Target sequence, ABC-three component system middle component 1 from Clostridium (possibly a single domain of it): MEIKEIYRILEEKIGDDFIDESPKELNFIDRYYIDKERRKFILVCKVFKDEKELIDNWEYYQDEDIALILQNNIFKNDDIRWDMYYLLIYRGNKIIDELKSYEIERNRFCCKKIVISAKSKDIFEQDLTLKLPITNIYLNFNGKVDVANEDYFFKSITKKANIDIKQILEILNYNE

Starting design, a 64-residue minibinder: SRQERRDALFEYLRAALRPLAERNARGEENVSVIINGIDVPITAESLDIVTNAVTDAFVARYGR

This is the structural model for those sequences.
Amino acid sequence: MEIKEIYRILEEKIGDDFIDESPKELNFIDRYYIDKERRKFILVCKVFKDEKELIDNWEYYQDEDIALILQNNIFKNDDIRWDMYYLLIYRGNKIIDELKSYEIERNRFCCKKIVISAKSKDIFEQDLTLKLPITNIYLNFNGKVDVANEDYFFKSITKKANIDIKQILEILNYNE
Amino acid sequence: SRQERRDALFEYLRAALRPLAERNARGEENVSVIINGIDVPITAESLDIVTNAVTDAFVARYGR
Repeated sequence: MEIKEIYRILEEKIGDDFIDESPKELNFIDRYYIDKERRKFILVCKVFKDEKELIDNWEYYQDEDIALILQNNIFKNDDIRWDMYYLLIYRGNKIIDELKSYEIERNRFCCKKIVISAKSKDIFEQDLTLKLPITNIYLNFNGKVDVANEDYFFKSITKKANIDIKQILEILNYNE
Repeated sequence: SRQERRDALFEYLRAALRPLAERNARGEENVSVIINGIDVPITAESLDIVTNAVTDAFVARYGR
């Protein structure tokens, strides 16, 4: 896929709630998008030439541009600097092994990693749909989908999986 | 950090969702998650994908 098409599709998926902000003086990272209305997180994007460039360089690009420039310079006085998603988009015909992709995505340094194949338009759109943190989410229970109320999703999944909301609040707001 | 809290939430939710995936596999439940229009059954194979999406939803809803 061409880089211009990759970013056109990405921008269509994330919509008008995210904007590309200046400055663009990064050494390796292509751009970043910020949620203008909620200021919840930043999407930091790199299109790698192929799987080999990604595997060999993703961490160096993260350290130089995301940690040093974005977190410690451009956003050093903004709490949003701690809420970054690094979209590692790679071109080429070879798919990164699932175990290796998982290891990259589970790396805990500075930001959340999301590895996305752009081998074809269909693969790219599927990975975006499943992995972007801005997705709409619903529960399908025995063929019954409640699309009317997002609160219904949370009530239903907590009931079905015996999830304790108090525990979630403790994890997110008080502990660690 | 907020990433550490997100990771802790992911591990909690994965542990909670795994028994549901097992019940689905035994035919005792039929539960899936629709992620941006894609119907993803909760299974051992999809568990991490589903857990990531559910974690992001809980962070967006309750993580202020």

The site combined a hydrophobic helical surface, an exposed strand edge and a charged patch. The binder's first helix ran from target D83, R106, R108 and K112 to the nonpolar I163, I168, I171 and L172. Its first strand paired with the target backbone at Y138 and N140, while the end of its second helix covered target F154. All structures and binding effects described here were computed, not measured. Each step changed the parent sequence, meaning the best design up to that point, and only improvements were carried forward.

Step 1 combined P41L and Y62F, which tended to leave predicted binding alone. Binder position 41, in the second strand, had no steady target contact with either residue. At the end of the second helix, F62 still lay against target F154 and L169, although the backbone hydrogen bond to N173 disappeared. The ring therefore seemed more useful than the tyrosine hydroxyl. Neither replacement was kept.

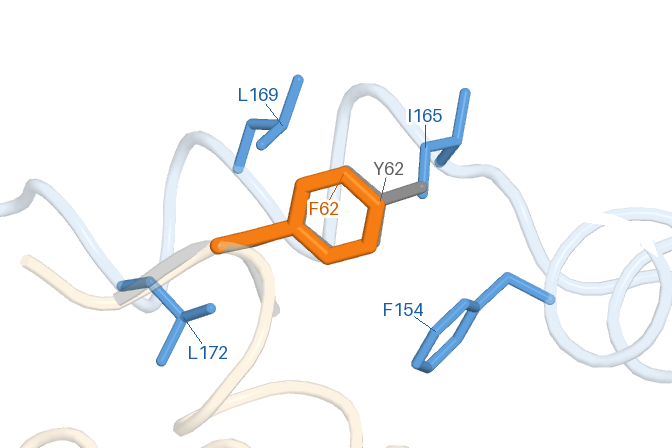
Y62F near target F154, I165, L169 and L172, with the old side chain gray, the new one orange and target residues blue. The close-ups each come from a single predicted structure, whose polar contacts are dashed; the text goes by what most predictions agree on, which may be fewer bonds.

For step 2, I38V, the predicted binding outlook was neutral. Valine, one carbon smaller, still reached target T129 and L130 from the second strand, suggesting that either branched hydrophobic residue could cover this patch. The parent sequence kept I38.

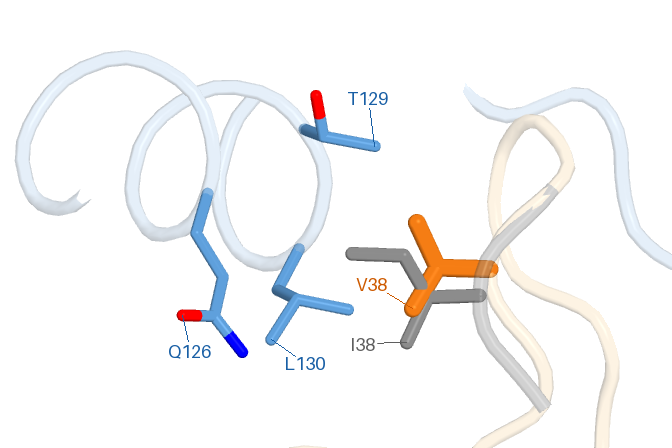
I38V beside target Q126, T129 and L130.

After A16S, S32E and A53P in step 3, modelled binding was on par with that of the parent sequence. S16, in the first helix, only grazed target I163, against which alanine had rested. E32 preserved the first strand's hydrogen bonding to target N140, and P53 in the second helix drew closer to target I137. Small gains and losses may have cancelled, and the set was dropped.

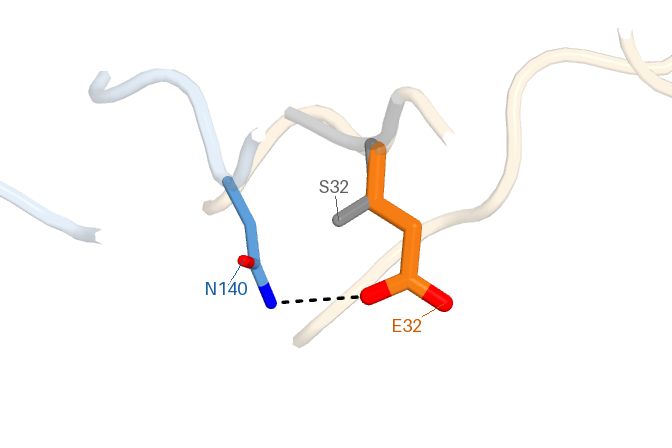
S32E next to target N140.

When the binder took on A16S alone in step 4, the result was no appreciable change in predicted binding. This time serine retained the contact with target I163. A small polar side chain appeared tolerable there but offered no advantage, so alanine stayed.

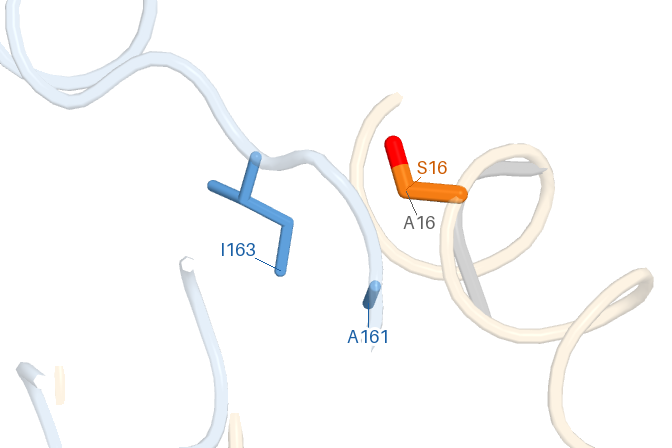
A16S beside target A161 and I163.

Step 5 set V31A and N52D against the parent sequence, and the predicted advantage went to the variant. In the first strand, A31 kept the contact with target F141 but gave up L139. In the second helix, N52 had only brushed target K112, whereas D52 formed salt bridges with K112 and R106, despite the nearby target E105. Elsewhere, binder V54 met target F153, and binder E29 exchanged its salt bridge to target K160 for contact with F141. Charge complementarity was a plausible source of the gain, though neither replacement was tested alone. Both entered the parent sequence.

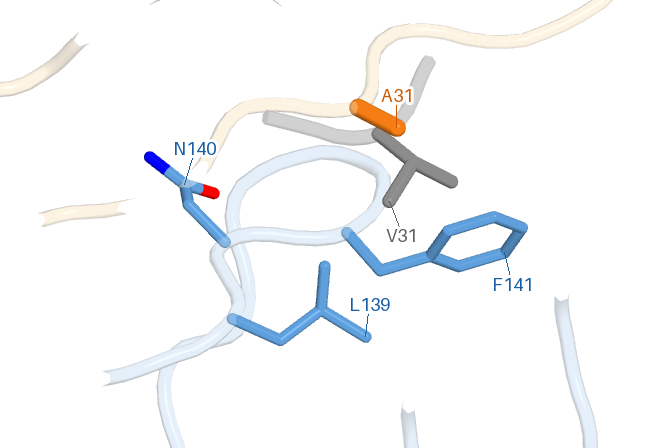
V31A alongside target L139, N140 and F141.

Step 6 brought Q3V, A16F and P19E, which together tended to improve computed binding. All lay in the first helix. V3 settled against target R108 and C111, where glutamine had only skimmed C111 and K112. F16 covered target N162 as well as I163, while position 19 stayed clear of the target. Binder R2 and D7 gained salt bridges to target D79 and R106, respectively, and binder D52 lost its bridge to R106. Broader nonpolar contact may have helped, as may removing proline from a helix. All three were carried forward.

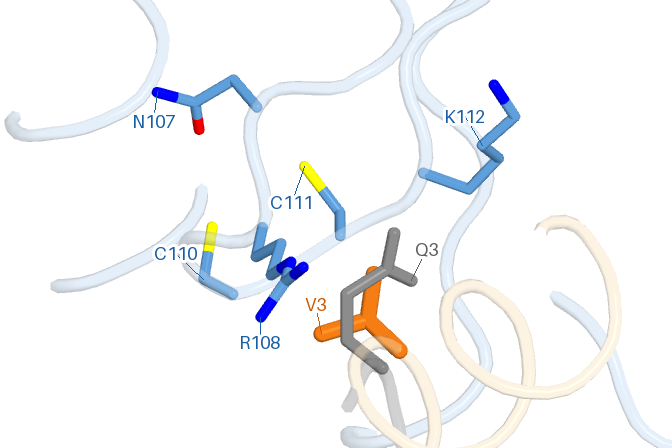
Q3V near target R108, C110, C111 and K112.

For I35V, A53L and F58Y in step 7, the predicted outlook was strongly negative. V35 loosened the first strand's contact with target L130, and the larger L53 still only brushed L130 and I137. In the second helix, Y58 hydrogen-bonded to target T158 but lost I157. Poorer hydrophobic fit could explain the decline, which could not be assigned to one replacement. The set was discarded.

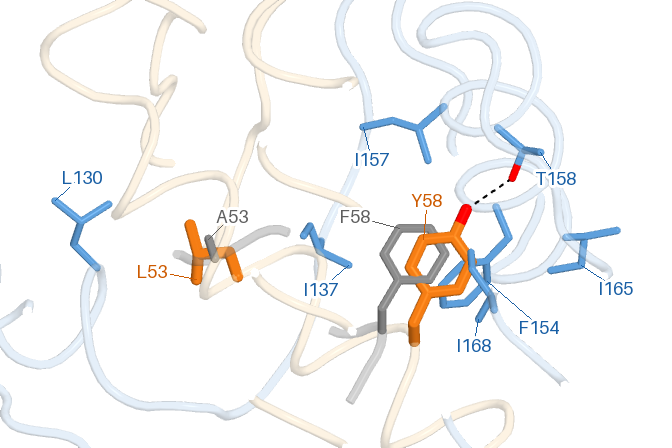
F58Y and A53L among target L130, I137, F154, I157, T158 and I168.

Following I49W, A57F and Y62M in step 8, predicted binding was far worse than that of the parent sequence. The variant could not be placed reliably on the target, so its contacts were unknown. In the parent's second helix, I49 had met target L130, A57 had met I137 and F154, and Y62 had met F154 and L169. Adding two large rings to this face may have crowded it, and none of the replacements was retained.

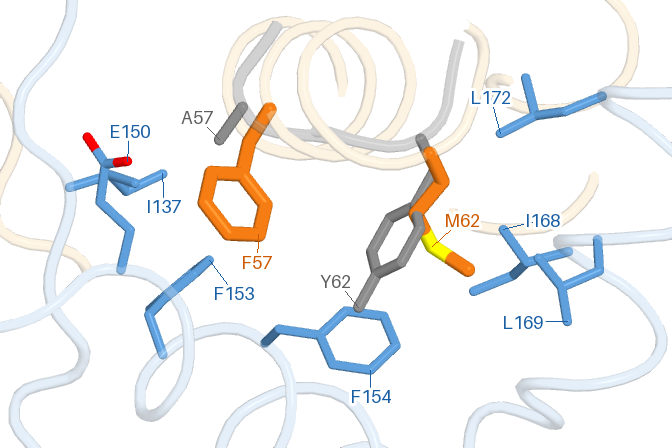
Y62M and A57F near target I137, F153, F154, L169 and L172.

Giving the binder E11Q, L20V and N30H in step 9 produced essentially no change in expected binding. In the first helix, Q11 gave up the salt bridge to target R106, and V20 made firmer contact with target A161. H30, in the loop, kept the hydrogen bonds to target N142, which used the binder's backbone and so needed no particular side chain. The parent sequence stood.

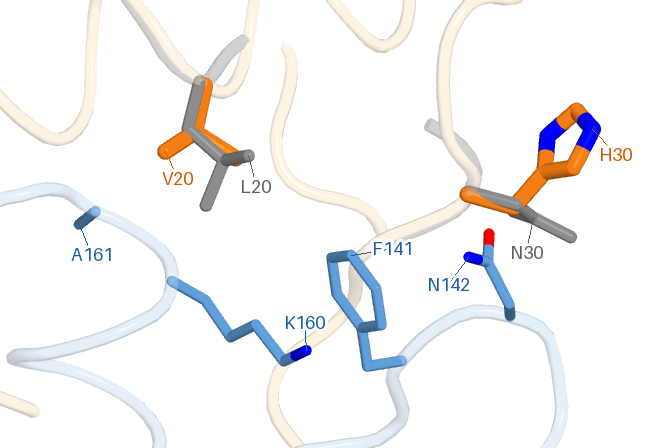
N30H and L20V near target F141, N142, K160 and A161.

Step 10 compared R23E and A57I with the parent sequence, and the parent held a large predicted advantage. R23, in the first helix, had donated a hydrogen bond to the backbone of target K160, which a glutamate carboxylate could not do. I57 added target T135 to its neighbors I137 and F154, but binder V54 lost target F153. The missing bond, extra bulk displacing the second helix, or both could have been responsible. Both replacements were dropped.

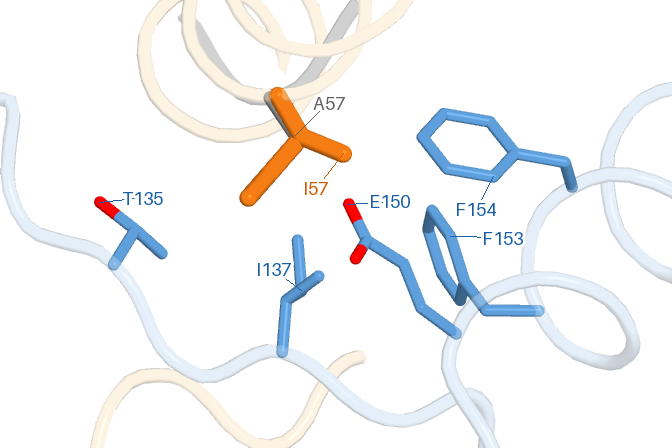
A57I among target T135, I137, F153 and F154.

Step 11 introduced R2Y, A8W and L13K into the first helix, which tended to worsen predicted binding severely. No dependable bound arrangement emerged. R2 had formed salt bridges with target D79 and D83, A8 had grazed target I171, and L13 had nestled against target I163 and I168. Removing a well-paired charge while putting another on a hydrophobic face probably cost a good deal, though the effects could not be separated. The set was abandoned.

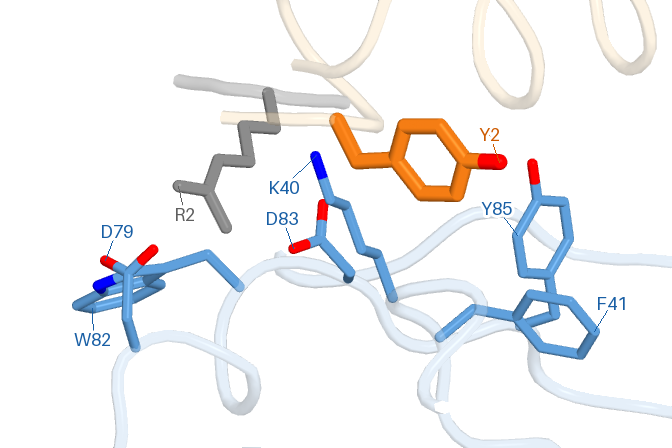
R2Y near target D79, W82, D83 and Y85, with the variant laid onto the earlier design's pose.

For step 12, E29T, the computed binding outlook was positive. Both residues touched target F141 from the loop before the first strand, so the contacts did not explain the gain. The glutamate had lacked its salt bridge since step 5, and a shorter, neutral residue may have sat more comfortably beside the aromatic ring. T29 joined the parent sequence.

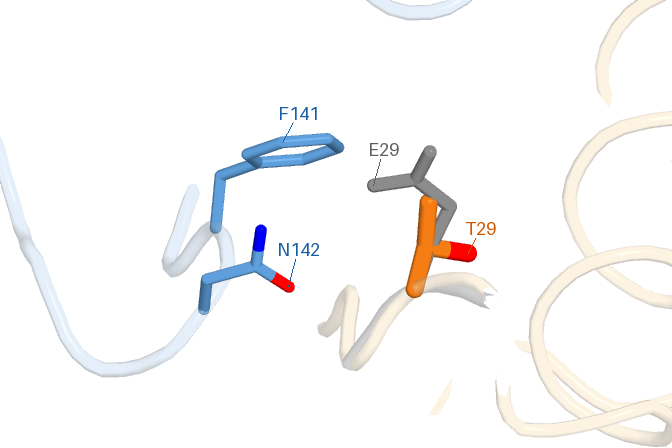
E29T beside target F141 and N142.

With D7R, A31I and V33I in step 13, modelled binding fell below that of the parent sequence. D7 had paired with target R106 and R108, whereas R7 lost those salt bridges and brought a positive charge close to R108. In the first strand, I31 additionally reached target L139 and K160, and I33 reached F153. Charge repulsion offered the simplest explanation, although the larger strand residues might also have contributed. None was kept.

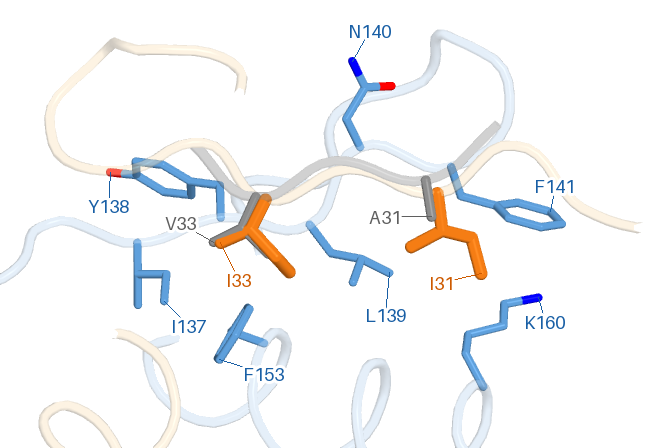
V33I and A31I among target I137, L139, F141, F153 and K160.

When A53I was made alone in step 14, the result was a large loss of predicted binding. Alanine had lightly touched target I137, whereas isoleucine pressed against L130. Far away, binder R2 lost its salt bridge to target D79, and binder Y12 lost its hydrogen bond to the backbone of target D164. A bulky residue here may have shifted the whole binder, consistent with the compact proline being tolerated in step 3 and leucine appearing in the decline of step 7. A53 stayed.

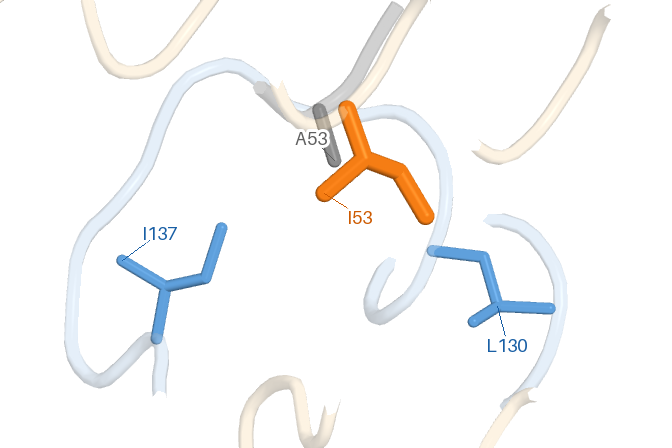
A53I next to target L130 and I137.

Step 15 weighed N30H and F58Y against the parent sequence, with the predicted advantage going to the parent. H30 again preserved the bonds to target N142. Y58 hydrogen-bonded to target T158 and stayed against F154, I157 and I168, but binder L9 and L13 lost target I171 and I168, respectively. Since N30H had appeared in a neutral set, suspicion fell on the hydroxyl added to this hydrophobic cluster, without proof. Neither was adopted.

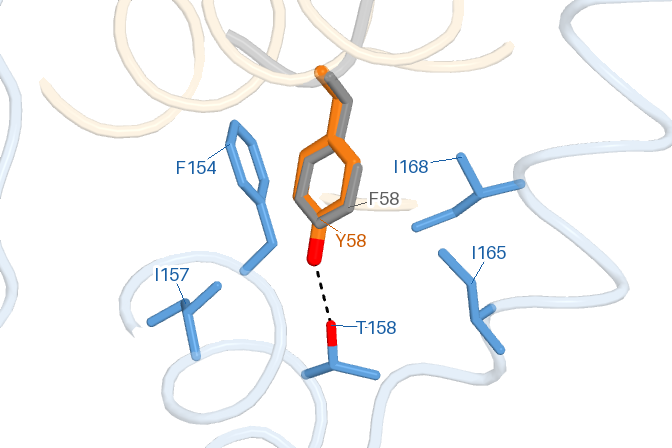
F58Y among target F154, I157, T158, I165 and I168.

Step 16 combined F10M, Y12F and I38A, which tended to reduce expected binding sharply. The computed complex was too uncertain to interpret. In the parent, F10 had lain against target R106, Y12 had hydrogen-bonded to the backbone of target D164, and I38 had covered target T129 and L130. Losing a ring, a hydroxyl and most of an aliphatic side chain together may have removed too much support. All were discarded.

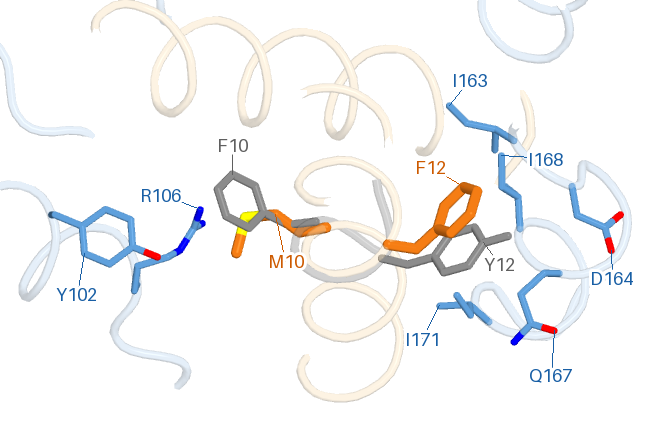
Y12F and F10M near target Y102, R106, D164, Q167 and I171, with the variant laid onto the earlier design's pose.

For R5Y, V33F and I34Y in step 17, the modelled outlook was strongly negative. Position 5, in the first helix, moved from target L172 to Y174 and N175. F33 spread beyond target I137 to Y138, L139, F153 and I157, while Y34 retained the backbone pairing with Y138. However, binder L9 and L17 lost target I171 and I157, respectively. The new rings may have gained their contacts by pushing the first helix aside. The parent sequence was unchanged.

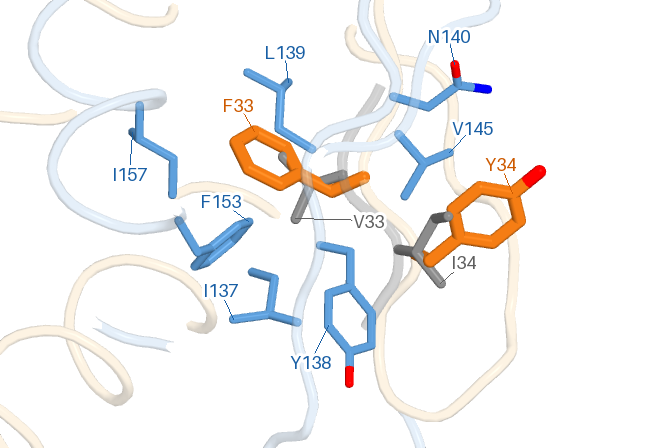
I34Y and V33F near target I137, Y138, L139, V145, F153 and I157.

After T29A in step 18, predicted binding was level with that of the parent sequence. Alanine also touched target F141, suggesting that the gain in step 12 came from removing glutamate more than from any special feature of threonine. T29 was retained.

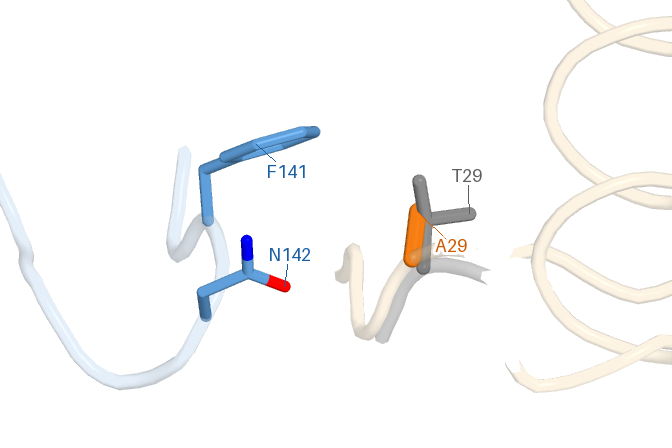
T29A beside target F141 and N142.

Introducing I49W alone in step 19 resulted in a large loss of computed binding. Isoleucine had by then only grazed target L130, whereas tryptophan lay against it and hydrogen-bonded to its backbone. Binder I35 lost its own contact with L130, so the indole may have displaced a better-fitting neighbor. This replacement was sufficient for a steep decline and probably contributed in step 8. It was not kept.

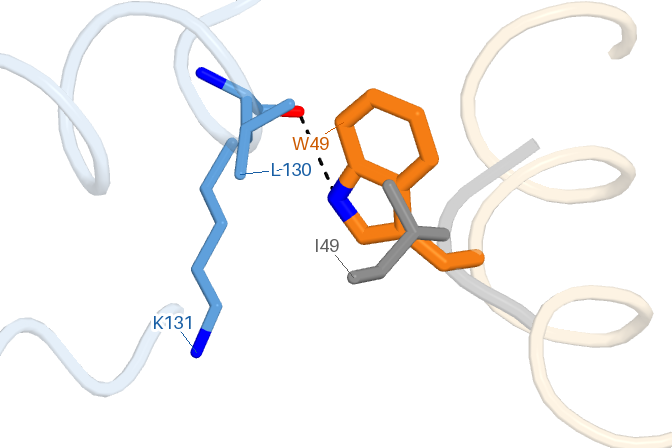
I49W beside target L130 and K131.

The best design was the one reached in step 12, carrying Q3V, A16F, P19E, E29T, V31A and N52D. Its modelled interface was confident, and its predicted binding was far better than that of the starting design.

Final sequence: SRVERRDALFEYLRAFLRELAERNARGETNASVIINGIDVPITAESLDIVTDAVTDAFVARYGR

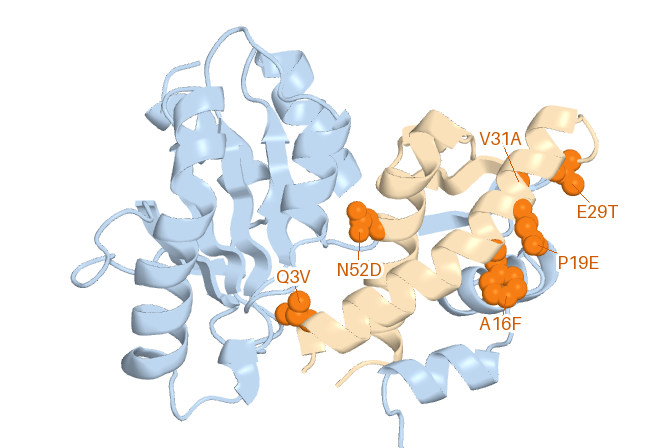
The final complex, with the target pale blue, the binder pale orange and side chains that differ from the start shown as orange spheres.

The predictions favored a binder with close-fitting hydrophobic side chains: L9, L13, L17 and F58 against target I157, I163, I168 and I171, and I35 and I38 against target L130. Valine also served at binder position 38, and an aromatic ring at 62 covered target F154 and L169. Backbone pairing through binder positions 30, 32, 34 and 36 held the target's strand edge. Around this core, the best design placed binder R2 opposite target D79 and D83, and binder D7 and D52 in the basic patch of target R106, R108 and K112. Binder Y12 and R23 donated hydrogen bonds to the target backbone. A small neutral residue was preferred at binder position 29, while V3, F16, E19, A31 and D52 earned their support only in combinations.

The clearest things to avoid in the binder were isoleucine at 53 and tryptophan at 49, each strongly unfavorable in the predictions on its own. Combined replacements also argued against bulk at 33 and 57, tyrosine at 58, positive charge at 7 or 13, and glutamate at 23. A new contact was generally not worth having in these models if it disturbed the existing fit.